Side-chain substitutions in a minibinder against a 2'-5' RNA ligase

The target is a 2'-5' RNA ligase from Acutalibacter, and the sequence used here may represent one domain of it.

Target sequence: MEKFFCVLGIYDGATQHRLEEYQRAILDQGFAGRQTMGIPFHVTLGTFGLERREELLEKLRGLCMEPVEVFFNHMGMFEGQRVLFLAPDVSRELLDLKEHFSDEKGWTAHTTMLIDERDRVLRAGEILGERFRRFSGRITGAALYEFFPSKKLGERNLEWRGAEHDN

The site comprises an exposed strand edge, the surface beside it and a neighbouring pocket lined with aromatic and polar side chains. We approach it with a minibinder of 78 residues.

Starting binder sequence: MIIYRIDLNDAGPFFTVVIMFPNGVSSKEALITVKNYIKQFYEDYKYLLEQIEEETKGMSEEEREKKREELIFRRFFI

This is the structural model for those sequences.
């Protein structure tokens, strides 16, 4: 498979732990699919060709945004691709983060929980659906990754500005 | 639990998403989310179809199918 880049929105530690708890719930029922890629839970902000490397690194260096609050409002399944996910609501702030990197108008924000055969994804979705409760999370970073194998090429923290301002 | 199934007519099962809302979410609240989701999913699907057509021009049927699977994978797997 041809190599490619993704820019990933990276959740804070508390959100990572919450997502891990949900993933554990289906793992404990024997649903251990192909979702392991050696990277933290994330939302993909864009997918790019390798020719965009320097442009994307420059966009990371120029990223100047505060952490993005997200609300995991629902869960879903891309049936043909056999992906079970939790979905953050797309707020103006989340869209601003995505649009910093990508000009594409369409975007289906999701955080992958399981990739497996269709019947297994459906069954895991039923199990997870009984346990899932909507919750708030936070994106505190963006990272540029190359695939496959996964390799982090750069990252940028999102930081609160108010604590360091002079009046 | 409220469940919506969104099928894009020309895409077949590869572009079907099932959206599930936990107990306690009203039909009105869920519908607002689904309307926004349909818009974004349709635009995402259109972009992917255009990319597939562009990148598979001149390929054999076997090569085209493999490339199509790769582009779909990259879009939704990560």
């Amino acid at each position: 498979m041809e190599k490619f880049f993704c820019v990933l929105g990276i959740y804070d530690g508390a959100t990572q732990h919450r997502l891990e708890e949900y993933q554990r719930a289906i793992l404990d029922q024997g649903f251990a699919g192909r979702q392991t890629m050696g990277i933290p839970f994330h939302v993909t902000l864009g997918t790019f060709g390798l020719e965009r490397r320097e442009e994307l690194l420059e966009k990371l260096r120029g990223l100047c945004m505060e952490p993005v609050e997200v609300f995991f409002n629902h869960m879903g399944m891309f049936e043909g691709q056999r992906v079970l996910f939790l979905a953050p609501d797309v707020s103006r702030e989340l869209l601003d983060l995505k649009e910093h990197f990508s000009d594409e108008k369409g975007w289906t924000a999701h955080t992958t929980m399981l990739i497996d055969e269709r019947d297994r994804v459906l069954r895991a979705g039923e199990i997870l659906g009984e346990r899932f409760r909507r919750f708030s999370g936070r994106i505190t970073g963006a990272a540029l990754y190359e695939f496959f194998p996964s390799k982090k090429l750069g990252e940028r923290n999102l930081e609160w500005r108010g604590a360091e301002h002079d009046n | 639990m409220i469940i919506y199934r969104i099928d894009l007519n020309d895409a077949g099962p590869f572009f079907t998403v099932v959206i599930m809302f936990p107990n306690g979410v009203s039909s009105k609240e869920a519908l607002i989310t689904v309307k926004n989701y349909i818009k974004q999913f349709y635009e995402d699907y259109k972009y992917l179809l255009e990319q597939i057509e562009e990148e598979t021009k001149g390929m054999s049927e076997e090569e085209r199918e493999k490339k199509r699977e790769e582009l779909i994978f990259r879009r939704f797997f990560i």

In the starting model, binder residues 16 to 20 pair backbone to backbone with the target segment from Met75 to Glu79. The binder's first helix lies across target Phe78, Phe85 and the loop from Glu104 to Thr108, while its second helix and tail reach toward target Phe4, His42 and Phe148.

Every structure and every effect on binding described here is a computed estimate, plausible perhaps, but never measured. Each round makes substitutions in the best design so far, called the working design, and is compared with it.

1. With threonine 16 to arginine and lysine 67 to isoleucine, affinity is estimated to be lower than that of the working design. Binder Arg16, in a loop, keeps the backbone hydrogen bond to target Glu79 and adds a salt bridge to it, but also brings its positive charge near target Arg118. In the second helix, Ile67 gives up lysine's salt bridge to target Glu2. Either electrostatic cost might outweigh the gain, and the starting design stays in place.

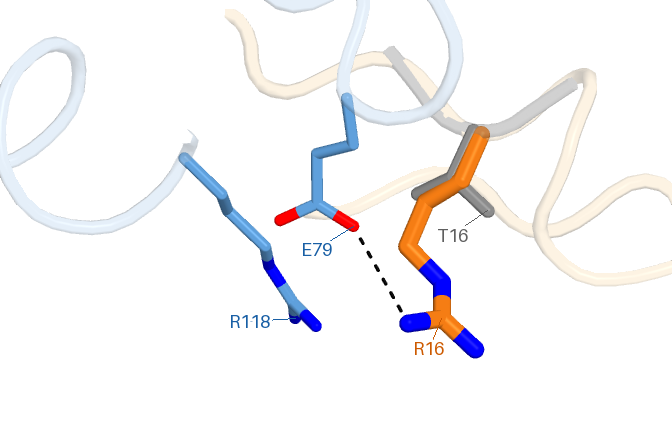
Threonine 16 to arginine, with the old side chain gray, the new one orange, and target Glu79 and Arg118 blue. Dashes in these pictures mark polar contacts in a single prediction; only those that persist from model to model count as bonds in the text.

2. In the variant carrying phenylalanine 41 to histidine and phenylalanine 77 to asparagine, predicted recognition of the target is better. In the first helix, binder Phe41 rests against target Phe78 and Thr108, whereas His41 hydrogen bonds to Thr108. In the tail, Asn77 lets go of target Met37 and Phe148, stays against Ile115 and bonds to the backbone of Gln81. Polar side chains may suit these places because hydrogen-bonding partners are within reach, though neither substitution can be credited alone. Both are carried forward.

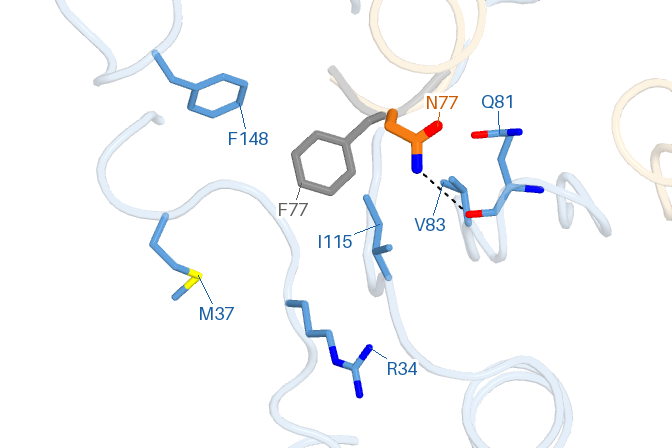
Phenylalanine 77 to asparagine, among target residues including Met37, Gln81, Ile115 and Phe148.

3. The glutamate 70 to valine form of the binder is predicted to grip the target far less tightly. Binder Glu70, in the second helix, lies against target Met1 and near the like charge of Glu2. Valine removes that repulsion but finds no lasting contact, and farther away binder His41 loses its bond to target Thr108. Valine is poorly suited to helices, so it may disturb how the binder sits. Glu70 stays.

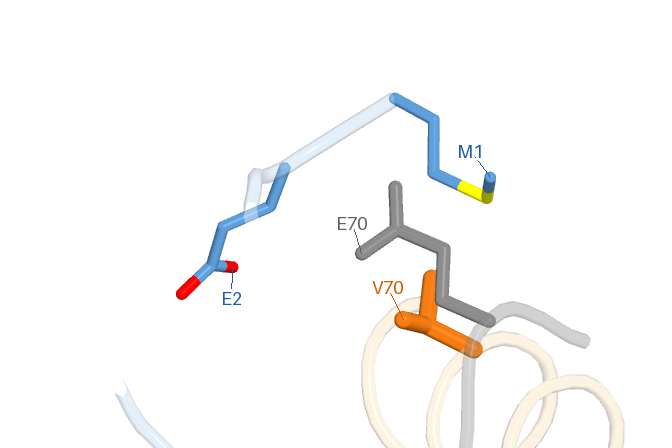
Glutamate 70 to valine, beside target Met1 and Glu2.

4. Should we change glutamine 40 to phenylalanine, recognition is expected to deteriorate. From the first helix, binder Gln40 hydrogen bonds to the backbone of target Trp107. A phenyl ring cannot make that bond and only grazes the tryptophan, and the bond from binder His41 to target Thr108 disappears too. This target loop seems to prefer a polar partner here, and Gln40 is retained.

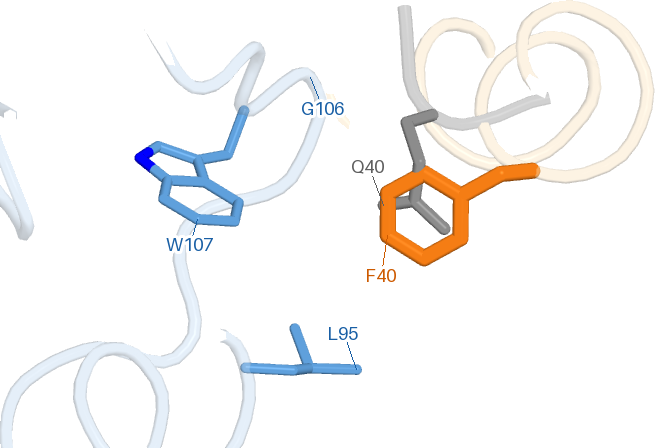
Glutamine 40 to phenylalanine, with target Leu95, Gly106 and Trp107.

5. For tyrosine 37 to phenylalanine, asparagine 77 to tyrosine and isoleucine 78 to leucine, the computed effect on binding is unfavorable. In the first helix, Phe37 still meets target Thr108 but no longer His74. In the tail, Tyr77 reaches target Phe148 at the price of the bond to the Gln81 backbone. Binder Leu78 gains a backbone bond to target Thr44 but loses contact with Cys6 and Phe148. Any of these losses could matter, and all three substitutions are dropped.

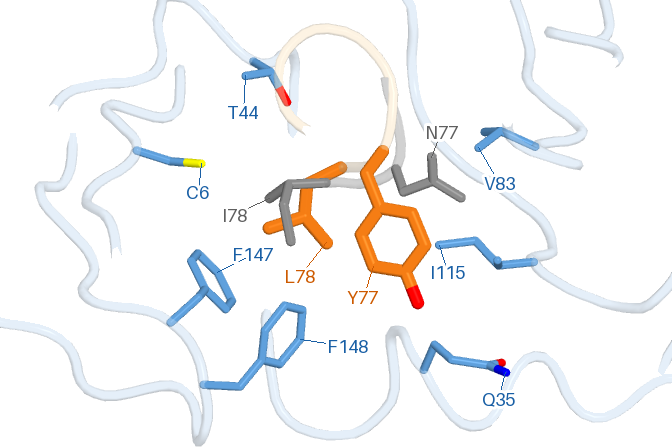
Isoleucine 78 to leucine and asparagine 77 to tyrosine, near target Cys6, Thr44, Ile115, Phe147 and Phe148.

6. Judged against the working design, proline 22 to glycine, glutamate 70 to arginine and arginine 75 to phenylalanine confer greatly diminished predicted binding. The binder can no longer be placed reliably, so we know only the old contacts. Its loop residue Pro22 sits against target Phe132 and Arg134, its Glu70 touches target Met1, and its Arg75, in the second helix, forms a salt bridge with target Glu104. Disturbing these separate supports at once may be too much, and the variant is set aside.

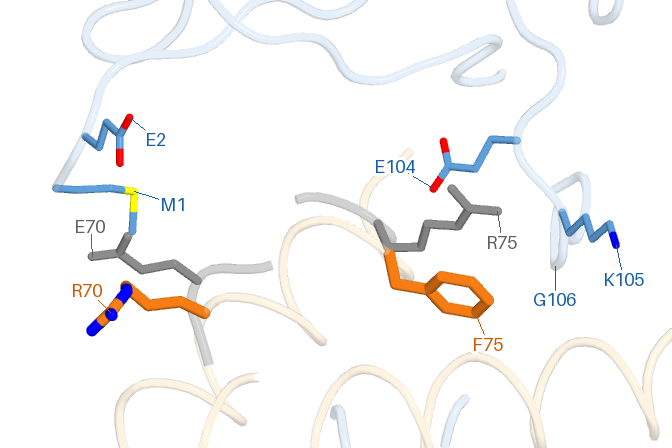
Arginine 75 to phenylalanine and glutamate 70 to arginine, with target residues including Met1, Glu2 and Glu104.

7. After threonine 16 to glycine, proline 22 to lysine and glutamate 29 to isoleucine, estimated affinity is far below that of the working design. Binder Gly16 keeps only the backbone bond to target Glu79. Binder Lys22 abandons proline's contacts and puts a positive charge near target Arg133, while Ile29, in the first helix, cannot replace the salt bridge to target Arg134. Binder Val25 also leaves that arginine. A poorer match to this basic patch is a likely contributor, and nothing is kept.

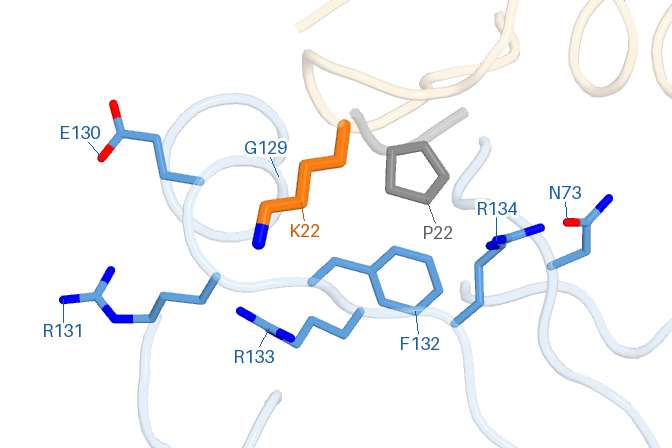
Proline 22 to lysine, beside target residues including Phe132, Arg133 and Arg134.

8. In the phenylalanine 21 to histidine variant, modelled recognition is poorer. Binder Phe21, on the pairing strand, leans on target His74, which the smaller, more polar histidine hardly reaches. Along the same strand, Val17 loses target Phe85, and Met20 trades target Gly76 for Leu84. The phenyl ring may therefore help seat the whole strand, and it remains.

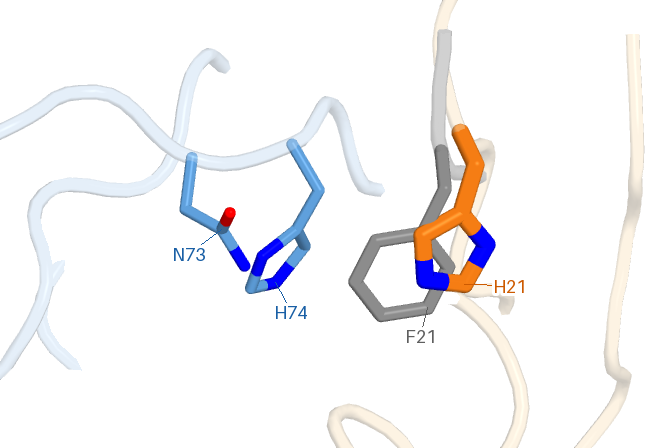
Phenylalanine 21 to histidine, next to target Asn73 and His74.

9. The form with tyrosine 37 to phenylalanine, tyrosine 47 to tryptophan and arginine 75 to serine is expected to hold the target less tightly. Binder Phe37 again loses target His74. In the first helix, Trp47 lies against target Lys105 instead of Glu104, and Ser75 forfeits the salt bridge to that same glutamate. Leaving target Glu104 without these partners is a plausible cost, though it cannot be separated from the change at 37. The working design is unchanged.

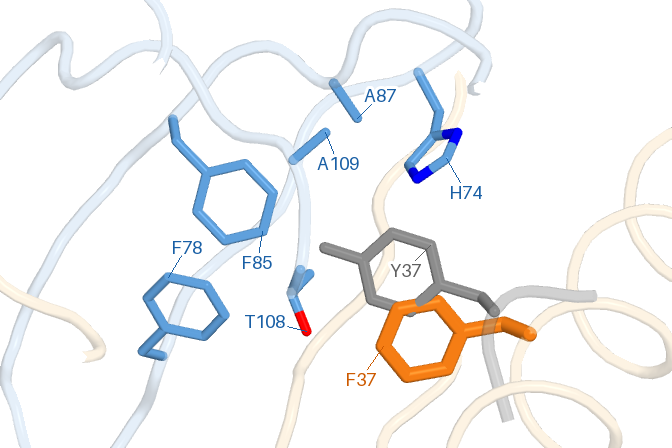
Tyrosine 37 to phenylalanine, among target residues including His74, Phe78, Phe85 and Thr108.

10. Should valine 17 to leucine, arginine 75 to asparagine and asparagine 77 to lysine be made together, recognition is predicted to deteriorate sharply. No dependable arrangement of the complex emerges. Beforehand, binder Val17 fits against target Phe78 and Phe85 from the pairing strand, Arg75 pairs with target Glu104, and Asn77 bonds to the backbone of target Gln81. Crowding at the strand and loss of polar contacts are both possible causes. None of these substitutions goes forward.

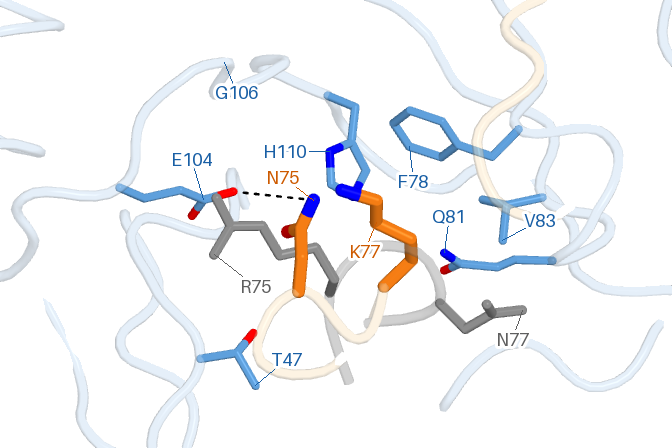
Asparagine 77 to lysine and arginine 75 to asparagine, near target Phe78, Gln81, Glu104 and His110.

11. For isoleucine 19 to methionine, the computed effect on binding is about neutral. Either side chain reaches from the pairing strand to target His74, while the binder's first helix exchanges some contacts for others. The position appears to tolerate a second nonpolar residue of similar size, but Ile19 stays in the working design.

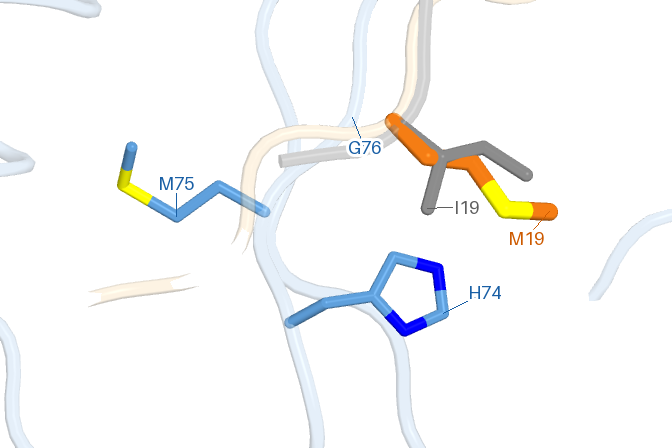
Isoleucine 19 to methionine, alongside target His74, Met75 and Gly76.

12. Compared with the working design, threonine 16 to arginine, tyrosine 37 to histidine and aspartate 44 to glutamine confer improved predicted binding. Binder Arg16 preserves threonine's contacts with target Glu79, and His37 only brushes target His74, Phe85 and Thr108. In the first helix, Gln44 still touches target Gly106 and bonds to Thr108, but loses Trp107 and the bond to the Thr108 backbone. Although binder Tyr47 gains target Lys105, the contacts do not explain the improvement. All three are carried forward, including Arg16 from the losing pair of round 1, a reminder that a group's outcome does not judge each member.

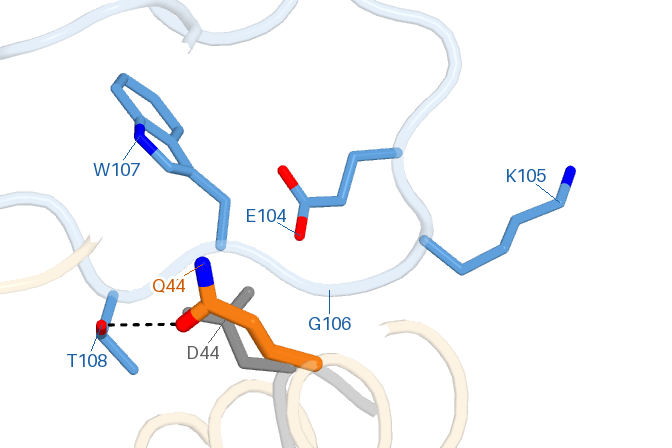
Aspartate 44 to glutamine, against the target loop from Glu104 to Thr108.

13. With valine 18 to alanine and isoleucine 78 to tyrosine, affinity is estimated to fall below that of the working design. On the pairing strand, Ala18 keeps its backbone bond to target Met77 but loses valine's side-chain contacts with Met77 and Glu79. Binder Tyr78 adds a hydrogen bond to target Thr36, yet both it and binder Phe73 part from target Phe148. The lost packing may outweigh the new bond, and neither substitution is kept.

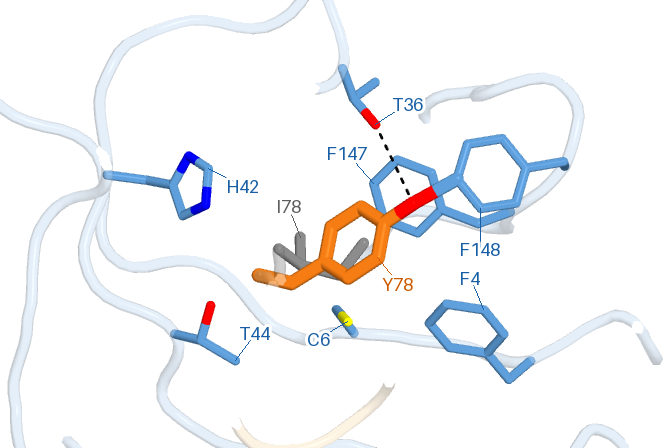
Isoleucine 78 to tyrosine, among target residues including Phe4, Cys6, Thr36, Phe147 and Phe148.

14. In the phenylalanine 76 to tyrosine variant, recognition is predicted to be better. At the end of the second helix, either residue lies against target Phe78 and Gln81 and bonds through its backbone to His110. Elsewhere, binder Phe14 gains packing and a backbone bond with target Gly80, while binder Arg5 loses both its salt bridge to target Glu79 and its proximity to Arg118. The gain belongs to this substitution, but its cause is unclear because the added hydroxyl has no evident target partner. Tyr76 is carried forward.

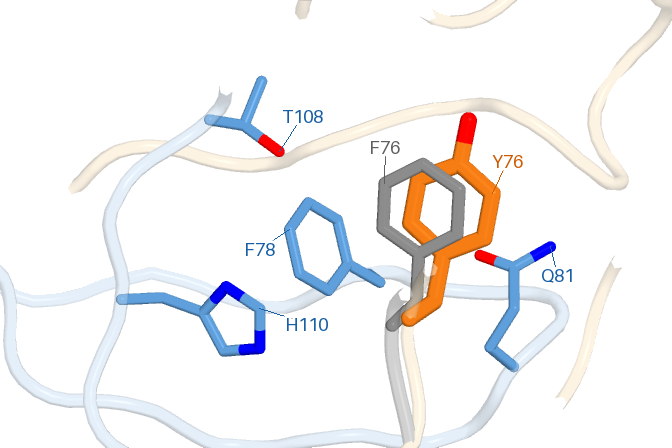
Phenylalanine 76 to tyrosine, with target Phe78, Gln81, Thr108 and His110.

15. The form with histidine 37 to phenylalanine and isoleucine 78 to leucine is modelled as gripping less tightly. In the current working design, binder His37 touches and hydrogen bonds to target His74, whereas Phe37 lies against target Phe85 and Thr108. Binder Leu78 again loses target Cys6 and Phe148, despite gaining Thr36 and backbone bonds to His42 and Thr112. Either set of losses could be responsible, so His37 and Ile78 remain.

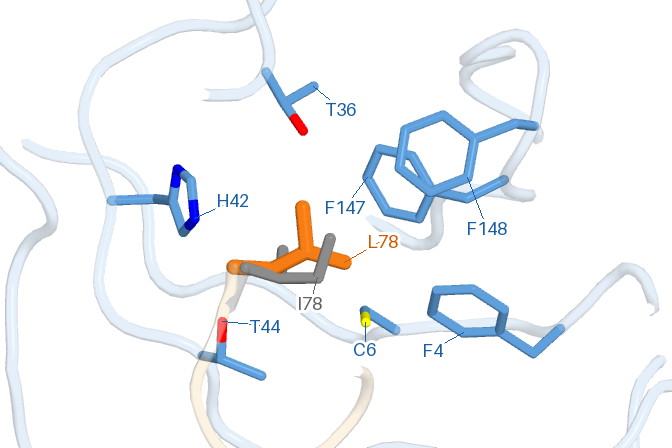
Isoleucine 78 to leucine, near target Phe4, Cys6, Thr36, His42, Phe147 and Phe148.

16. Should we change proline 13 to isoleucine and glutamate 43 to tyrosine, recognition is expected to continue essentially unaltered. Before and after, binder loop position 13 only skims target Glu79 and Gly80, and first-helix position 43 scarcely meets target Lys105 and Gly106. Such marginal contact probably explains the indifference. The pair is not adopted.

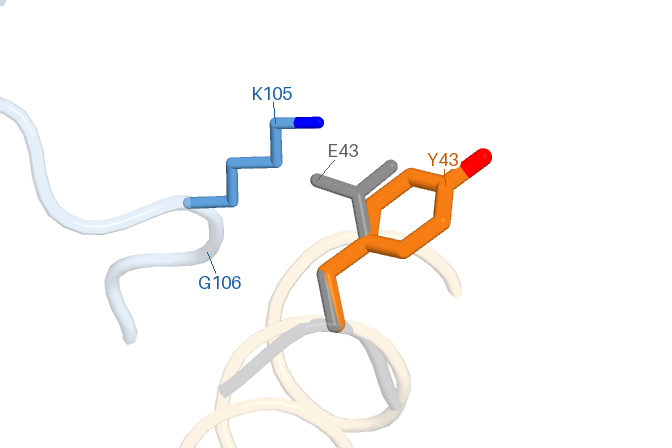
Glutamate 43 to tyrosine, beside target Lys105 and Gly106.

17. For alanine 11 to proline, the predicted effect on binding is unfavorable. Neither residue makes a persistent contact with the target from this binder loop, so direct contacts offer no explanation. Proline restricts the backbone and might distort the approach to the pairing strand. Ala11 is retained.

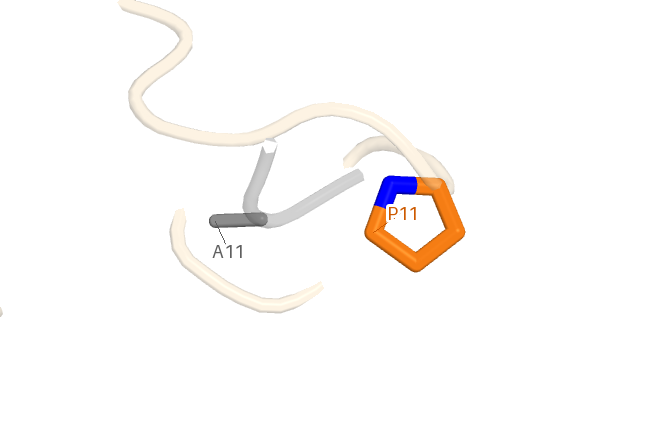
Alanine 11 to proline, with the old binder laid onto the new pose and no target residue close enough to draw.

The best design overall is the one from round 14, with a confidently modelled interface and far better predicted binding than the start. It carries threonine 16 to arginine, tyrosine 37 to histidine, phenylalanine 41 to histidine, aspartate 44 to glutamine, phenylalanine 76 to tyrosine and phenylalanine 77 to asparagine.

Final binder sequence: MIIYRIDLNDAGPFFRVVIMFPNGVSSKEALITVKNHIKQHYEQYKYLLEQIEEETKGMSEEEREKKREELIFRRYNI

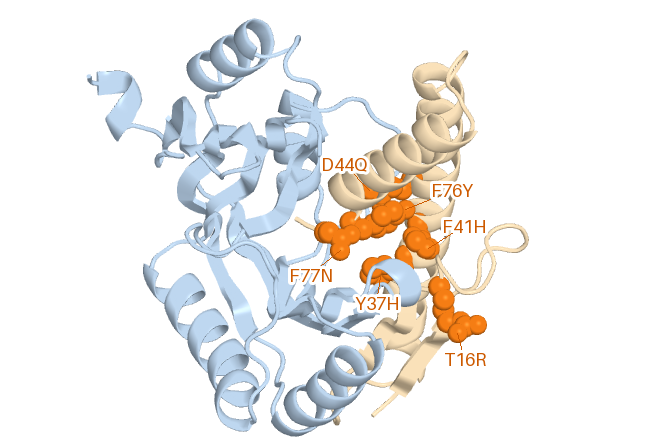
The final complex, with the target pale blue, the binder pale orange and the side chains that differ from the start as orange spheres.

What does this target want from a binder? The predictions favor a strand paired with target Met75 to Glu79 and bearing nonpolar side chains at binder positions 17 to 21, with isoleucine or methionine at 19 and phenylalanine rather than histidine at 21. Beside it, they favor binder Pro22 and an acidic residue at 29 facing target Arg134. Along the first helix they favor the polar set His37, Gln40, His41 and Gln44, facing target His74 and the loop around Thr108, although only position 40 is tested alone.

In the second helix and tail, the favored binder keeps Lys67 and Arg75 opposite target Glu2 and Glu104, along with glutamate at 70, tyrosine at 76, a small polar asparagine at 77 and isoleucine at 78 in the aromatic pocket. Binder positions 13 and 43 appear permissive. The predictions argue directly against valine at 70, phenylalanine at 40 and proline at 11. More tentatively, since these changes come only in groups, they discourage phenylalanine at 37, alanine at 18, a positive charge at 22, replacing Ile78, and giving up the salt bridges at binder positions 29, 67 and 75.